A tryptophan lay at the heart of this site, on a helix that also carried a leucine and several acidic side chains, with loops close by. It belonged to our target, a HicB-like antitoxin domain-containing protein from Eubacteriales.

The target sequence was: MAEYSIFIQYDPQDKIYVASVPELQGCMAHGETKEEALKEIEIAKELWIETAKEDGLPIPKPALFTSVAV

We began with this antibody Fv: VH: QITLKESGPTLVKPTQTLTLTCTVSGFELTKYDVHWIRQPPGKALEWLGVIDYRGETDYNAAFMSRLTITKDNSKNQVVLTMNNMDPVDTATYYCARSDVFNGAFFYWGQGTLVTVSS VL: DIQMTQSPSSLSASVGDRVTITCKASQDISNYLAWYQQKPGKAPKLLIYDASNRFTGVPDRFSGSGYGTDFTFTISSLQPEDIATYFCQQTNSYPLTFGQGTKLEIK

Predicted complex (target, then binder):
């Protein structure tokens, strides 16, 4: 089973960390720390997938891994 | 089967408080957001507000001073309270469900017409 | 508040015609747009969400497109049962706002 990637970015205006799952539109969460944002996005991801299944909506597959040259 | 149904009075007098109950079935109020929307006769839809899956509310600023939305998850009920009703508030009132992550209204109640007149 | 402006406000078309309705947002809403059908005396029904995704059970003749501020809703071959008012809604931010609607009649 493939895993969804999580993107975490600092918002300096609101002074919070914003986490998202790019494949899952609207799946976002935030926290005052990276650890809190990660915890919240895992909860949001599970809810997103669960409710999409309940409503019979399409669930995007995780994106293929792409390495970036250093 | 997902259903939402609005119930409450169909006639209120000016200045009275309107209370409408949305009874839901086929989904858990702890997983989805429920909105109130109204439609004056022959006019566009107006979003009144939402109570989200956590129980937090957001209101349209135009109605905020006289609008309260509450819910009881165990009774599958969402309640709209609107103070100081006026004849311009005559409309069909709907409750509708969205997902937490999508503000589109996937399921609507049938609506209830509320007339405000003396 | 994000204003949604629909065109046209009404139109009349024949069975089998291609019908196009447009919706313009006063600011960028990405693809956060829904289209509804409402028949007289009935609650609205969702047709399209996220600008282009048909909701479950919606016939293939209904489609949507657009991104940013300009959105299009199309009925590829008008059927008699499609007599209704159609309206858009932005799902980007609160307060959620609706277009004024397009009344569709069969001539």
């Amino acid at each position: 089973m493939a895993e969804y990637s999580i993107f975490i970015q600092y918002d300096p205006q609101d002074k919070i960390y914003v986490a998202s799952v790019p494949e899952l539109q609207g799946c976002m969460a935030h926290g005052e720390t990276k650890e809190e944002a990660l915890k919240e996005i895992e909860i949001a991801k599970e809810l997103w997938i669960e409710t999409a299944k309940e409503d019979g909506l399409p669930i995007p597959k995780p994106a293929l891994f792409t390495s970036v040259a250093v | 089967q997902i259903t939402l149904k609005e119930s409450g009075p169909t006639l209120v007098k000016p200045t009275q408080t309107l209370t409408l109950t949305c009874t839901v079935s086929g989904f858990e109020l702890t997983k989805y957001d429920v909105h109130w929307i109204r439609q004056p006769p022959g006019k566009a839809l107006e979003w009144l507000g939402v109570i989200d899956y956590r129980g937090e509310t957001d209101y349209n600023a135009a109605f905020m001073s006289r609008l309260t939305i509450t819910k009881d998850n165990s009774k599958n009920q969402v309640v709209l309270t609107m103070n100081n009703m006026d004849p311009v508030d005559t409309a069909t009132y709907y409750c509708a469900r969205s997902d937490v992550f999508n503000g589109a209204f996937f399921y609507w109640g049938q609506g209830t017409l509320v007339t405000v007149s003396s | 508040d994000i204003q949604m402006t629909q065109s046209p406000s009404s139109l009349s078309a024949s069975v089998g015609d291609r019908v196009t309705i447009t919706c313009k947002a006063s600011q960028d809403i990405s693809n956060y747009l829904a289209w509804y059908q409402q028949k007289p005396g009935k609650a609205p029904k969702l047709l399209i969400y996220d600008a282009s995704n048909r909701f479950t059970g919606v016939p293939d003749r209904f489609s949507g497109s657009g991104y940013g501020t300009d959105f299009t809703f199309t009925i590829s071959s008008l059927q008699p049962e499609d007599i209704a008012t159609y309206f858009c809604q932005q799902t980007n931010s609160y307060p959620l706002t609706f277009g004024q609607g397009t009344k569709l009649e069969i001539k």

Every structure and binding outcome here came from computation, and none was measured. Numbering ran sequentially along each chain, without an antibody scheme. I will call antibody residues heavy or light; all others belong to the target.

In the starting model, heavy Phe101 lay against that tryptophan, Trp48. Heavy Tyr53 and Val100 met Leu47, heavy Lys31 and Arg97 paired with the helix's acids, and aromatic rings from both chains gathered around Leu57.

With heavy p.Phe106Val, our first step, predicted binding weakened sharply. The phenylalanine, in CDR-H3, had rested on Leu57, and valine was probably too short to reach it, although the variant could not be placed reliably.

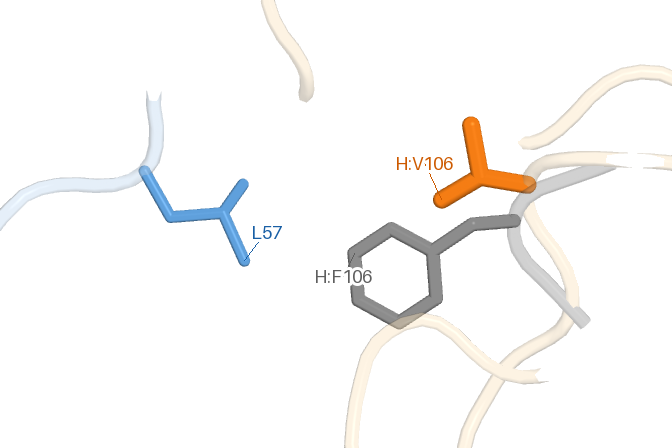
Heavy p.Phe106Val is overlaid on the earlier pose near Leu57, with the old side chain gray, the new orange and the target blue. Throughout, dashed lines are the polar contacts of just the one model drawn; a bond that most other predictions lack is treated as absent in the text.

In the presence of heavy p.Phe106His, modelled binding appeared greatly diminished, again without a trustworthy pose. Histidine kept a ring but made it polar, so I inferred that Leu57 preferred a hydrophobic partner.

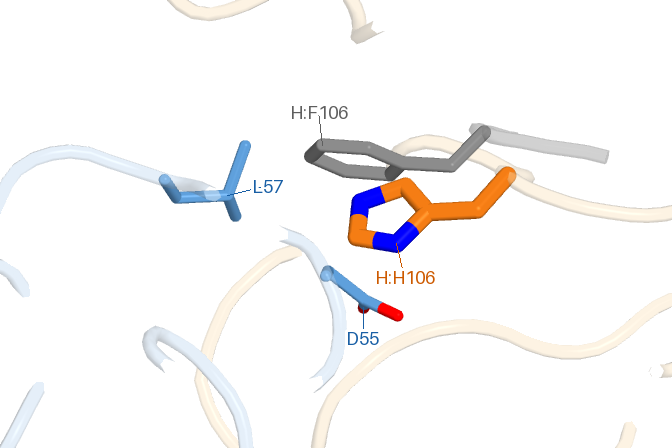
Heavy p.Phe106His is shown with target Asp55 and Leu57.

For heavy p.Phe105Leu with light p.Asn31Lys, the prediction was a large loss of affinity. Heavy Phe105 had no consistent target contact, while light Asn31, in CDR-L1, had hydrogen-bonded to Gln25. The new pose was uncertain, and this step could not separate the mutations.

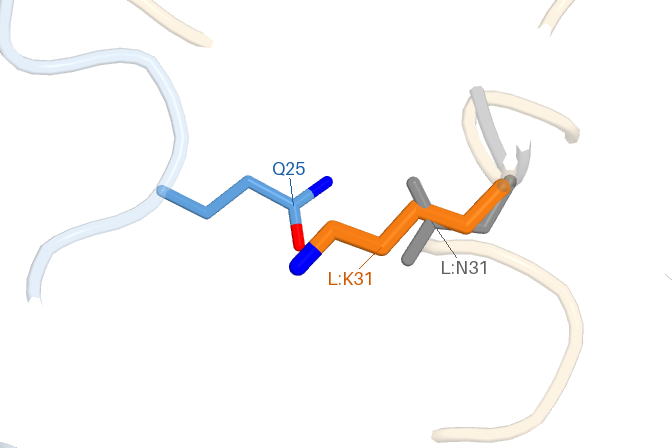
Light p.Asn31Lys is overlaid on the earlier pose near Gln25.

With light p.Asn31Met, computed binding weakened. Methionine lacked the amide that had bonded to Gln25, a plausible cause, but no dependable pose emerged to confirm it.

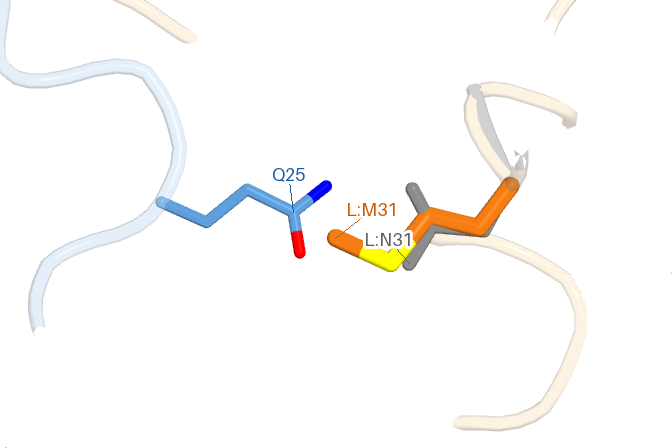
Light p.Asn31Met is superimposed on the earlier pose beside Gln25.

In the presence of heavy p.Asp99Thr, predicted binding appeared enhanced. This CDR-H3 aspartate had held its negative charge close to another, on Asp55. The neutral threonine only grazed that residue, so the benefit probably came from relieving repulsion. This variant became the parent sequence.

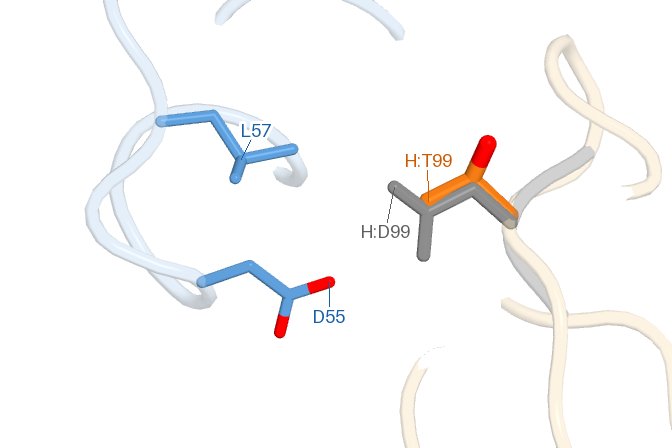
Heavy p.Asp99Thr is shown with target Asp55 and Leu57.

For light p.Phe55Met, the expected outcome was a loss of affinity. The CDR-L2 ring had leaned on Leu57, whereas methionine found no lasting contact. A flexible chain, though hydrophobic, apparently could not replace that flat surface.

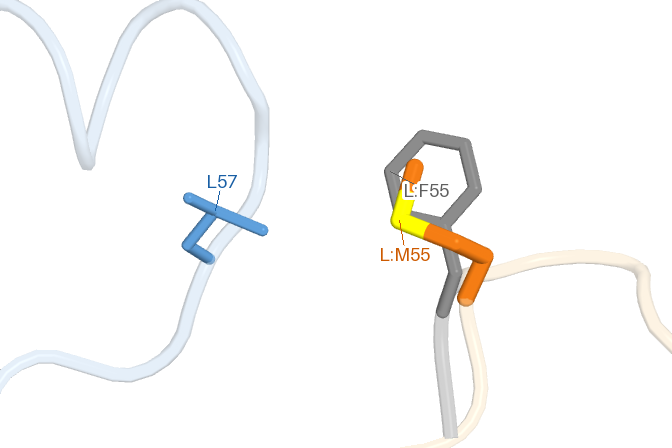
Light p.Phe55Met appears beside target Leu57.

With light p.Asn31Lys, now on its own, modelled binding weakened. Lysine gave up the hydrogen bond to Gln25 and settled on no other partner. Light Phe55 also came away from Leu57, so the cost may have extended beyond the mutated position.

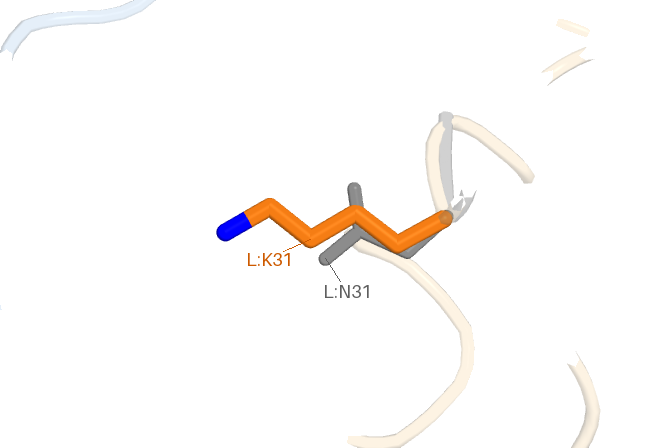
Light p.Asn31Lys is shown with the old binder laid onto the new pose and no target residue near enough to draw.

In the presence of heavy p.Thr99Trp and p.Val100Phe, computed binding appeared diminished. Yet the tryptophan reached Trp48, Ala52 and Leu57 and hydrogen-bonded to Thr51, while the phenylalanine kept valine's contact with Leu47. These richer contacts did not explain the loss, and neither mutation could be blamed alone.

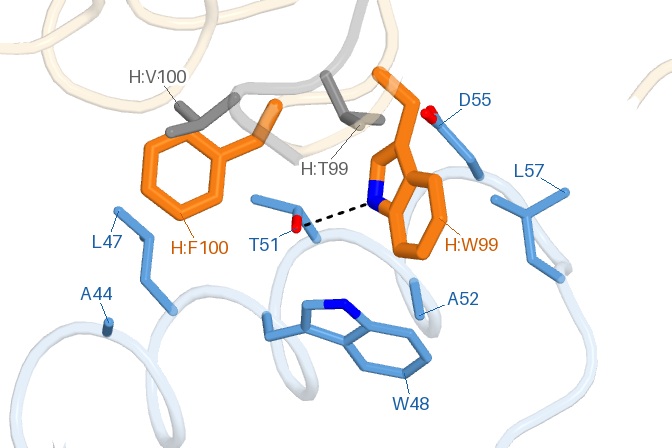
Heavy p.Thr99Trp and p.Val100Phe appear among target residues including Leu47, Trp48, Thr51 and Leu57.

For heavy p.Lys31Ile with light p.Asp50His, predicted affinity fell steeply, and the complex had no reliable arrangement. Heavy Lys31, in CDR-H1, had lain against Leu47 and formed salt bridges with Glu50 and Glu54; light Asp50, in CDR-L2, had hydrogen-bonded to Gln25. Disturbing either polar attachment could have been responsible.

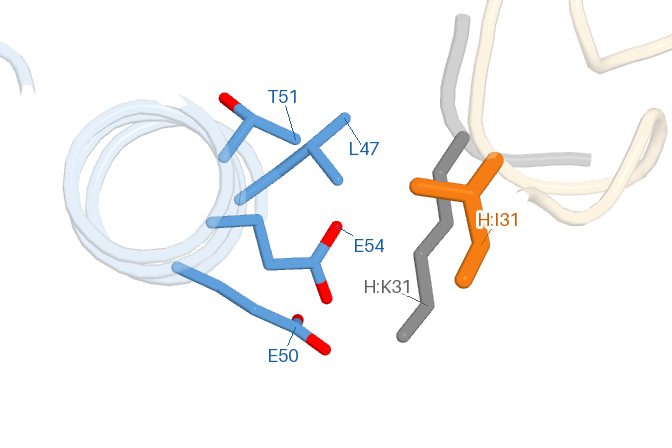
Heavy p.Lys31Ile is overlaid on the earlier pose near Leu47, Glu50, Thr51 and Glu54.

With heavy p.Phe101Leu and p.Phe106Leu, modelled binding held about steady. Heavy Phe101 had spanned Gly26, Cys27, Ala44, Leu47 and Trp48, but its replacement merely brushed Gly26, and heavy Leu106 met Asp55 instead of Leu57. Meanwhile heavy Thr99 picked up Leu57, heavy Val100 moved from Leu47 to Trp48 and Ala52, and light Asn31 lost its bond to Gln25. Neighbours in CDR-H3 seemed to compensate for the missing rings. The parent sequence stayed as it was.

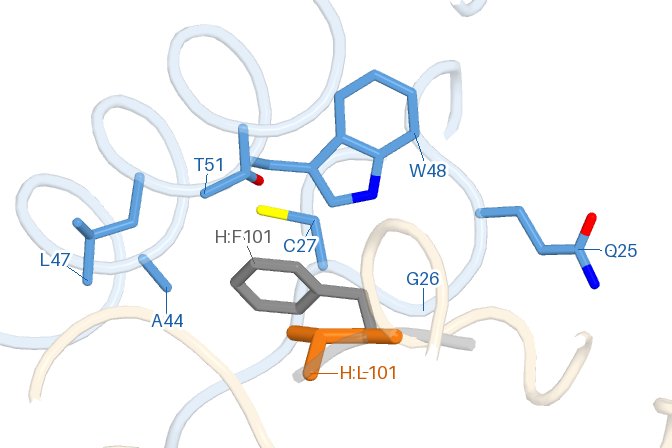
Heavy p.Phe101Leu appears among target residues including Gly26, Cys27, Leu47 and Trp48.

In the presence of heavy p.Arg97Lys, predicted binding appeared diminished. At the base of CDR-H3, lysine preserved the salt bridge to Asp55; heavy Tyr32 even gained packing against Glu54, and light Thr56 a hydrogen bond to the Gly56 backbone. The contacts left the loss unexplained, though arginine's broad, flat charged group may have suited Asp55 better.

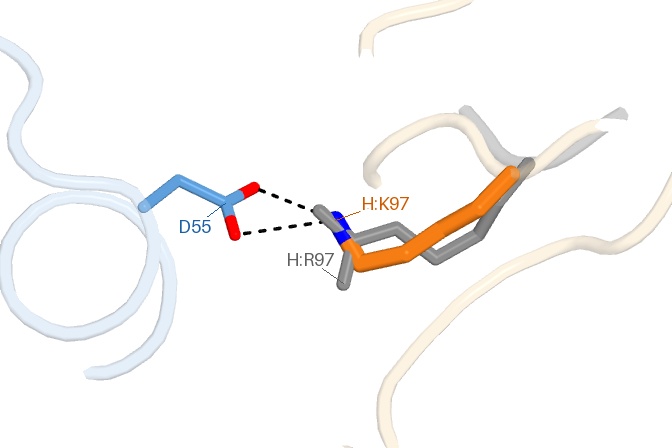
Heavy p.Arg97Lys is shown with target Asp55.

For heavy p.Tyr107His, the computed outcome was a large loss of affinity, with no convincing pose. This CDR-H3 tyrosine had only skimmed Asp55, too little to account for the effect. Perhaps it supported the loop's shape.

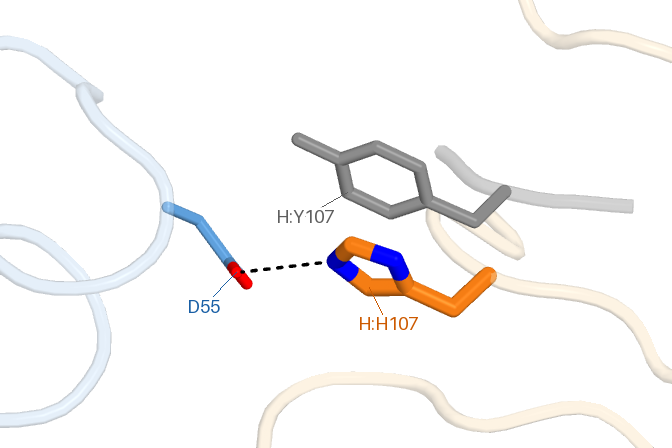
Heavy p.Tyr107His appears beside target Asp55.

With heavy p.Tyr53Phe and p.Val100Phe, predicted binding improved greatly. Heavy Phe53, in CDR-H2, stayed on Leu47 without the hydroxyl, while heavy Phe100 extended beyond Leu47 to Ala44 and Trp48. Heavy Phe101 traded Cys27 and Ala44 for Ala52 and Leu57, and heavy Lys31 lost its bridge to Glu54. Fuller coverage of the helix's hydrophobic face was a likely reason. The credit belonged to the pair, however, since neither was tried alone and heavy Phe100 had earlier featured in a loss beside heavy Trp99. Both mutations entered the parent sequence.

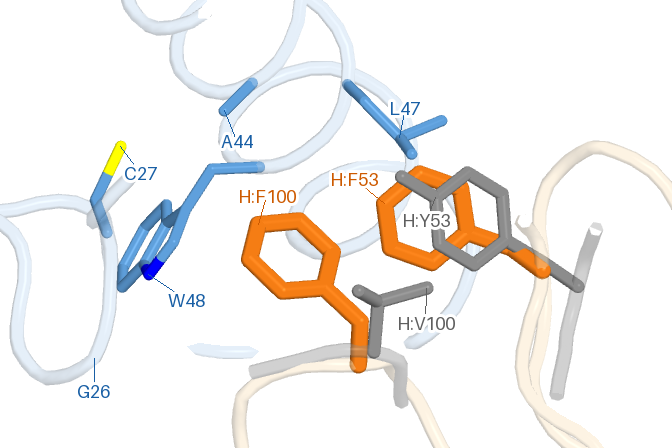
Heavy p.Tyr53Phe and p.Val100Phe are shown with target Gly26, Cys27, Ala44, Leu47 and Trp48.

In the presence of heavy p.Tyr107Trp, modelled binding appeared much diminished, and the pose was unresolved. The faint contact with Asp55 again explained little. Smaller and larger rings had now both fared badly, suggesting a space fitted closely to tyrosine.

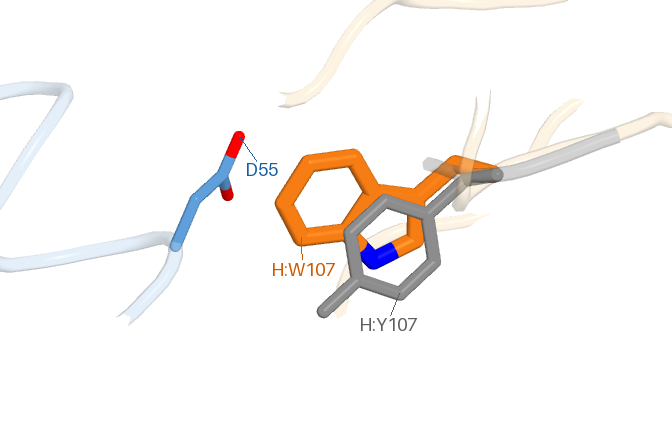
Heavy p.Tyr107Trp is overlaid on the earlier pose near Asp55.

For heavy p.Lys31Met with heavy p.Phe101Leu, the prediction was a severe loss of affinity. Methionine removed the charge that had paired with Glu50, and leucine replaced a ring touching Gly26, Trp48, Ala52 and Leu57. Either might have mattered, and the variant could not be positioned with any certainty.

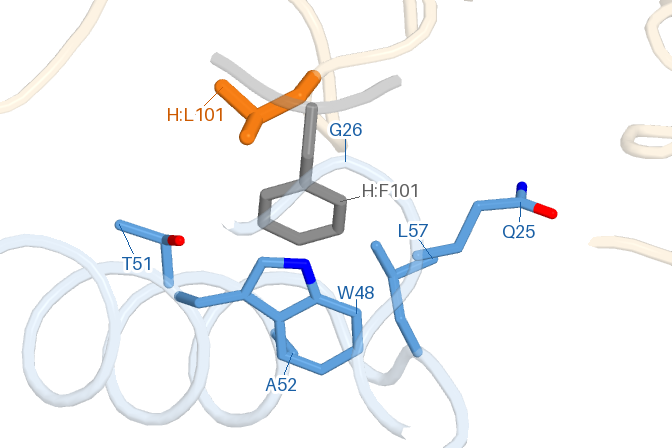
Heavy p.Phe101Leu is superimposed on the earlier pose among target residues including Gly26, Trp48, Ala52 and Leu57.

With heavy p.Phe101Tyr, computed binding weakened. Tyrosine kept Gly26 and Trp48 and hydrogen-bonded to Thr51, but let go of Ala52 and Leu57. Heavy Lys31 regained its bridge to Glu54, yet the polar gains apparently did not repay the lost hydrophobic packing.

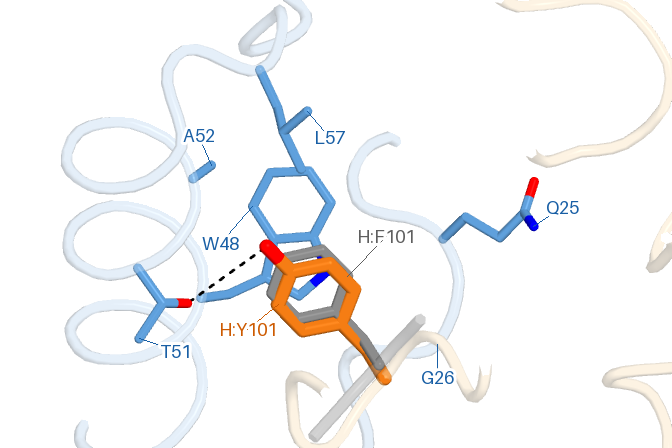
Heavy p.Phe101Tyr appears among target residues including Trp48, Thr51, Ala52 and Leu57.

The best design therefore carried heavy p.Tyr53Phe, p.Asp99Thr and p.Val100Phe, with the light chain unchanged. It was predicted to bind far better than the start, with moderate confidence in the modelled interface.

Its sequence was: VH: QITLKESGPTLVKPTQTLTLTCTVSGFELTKYDVHWIRQPPGKALEWLGVIDFRGETDYNAAFMSRLTITKDNSKNQVVLTMNNMDPVDTATYYCARSTFFNGAFFYWGQGTLVTVSS VL: DIQMTQSPSSLSASVGDRVTITCKASQDISNYLAWYQQKPGKAPKLLIYDASNRFTGVPDRFSGSGYGTDFTFTISSLQPEDIATYFCQQTNSYPLTFGQGTKLEIK

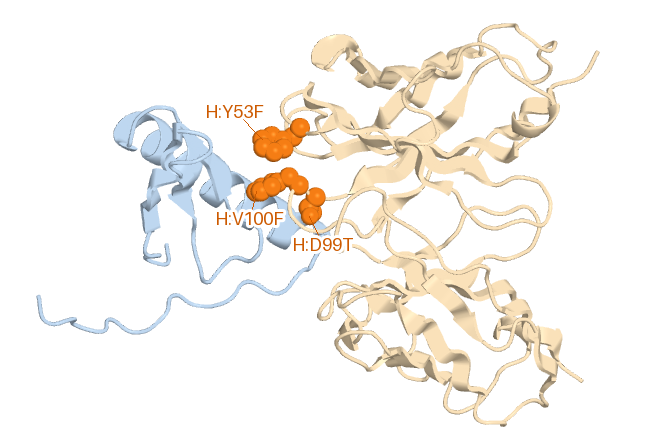
The whole final complex is shown with the target pale blue, the antibody pale orange and the mutated side chains as orange spheres.

So what did this target want? The predictions favored hydrophobic rings at heavy 53, 100 and 101, covering the surface around Leu47 and Trp48, with heavy Phe106 and light Tyr49 against Leu57. Along the acidic edge, they favored heavy Lys31 at Glu50, heavy Arg97 at Asp55 and a small, neutral residue at heavy 99, while heavy Tyr32 hydrogen-bonded to Glu54 and light Tyr32 rested on Gln25. They also favored keeping heavy Tyr107, light Asn31 and light Phe55, although none was a main contact in the final model.

What they discouraged was a negative charge beside Asp55, a short or polar side chain at heavy 106, a hydroxyl on heavy Phe101, and the assumption that a similar residue, such as lysine for heavy Arg97, would serve equally well.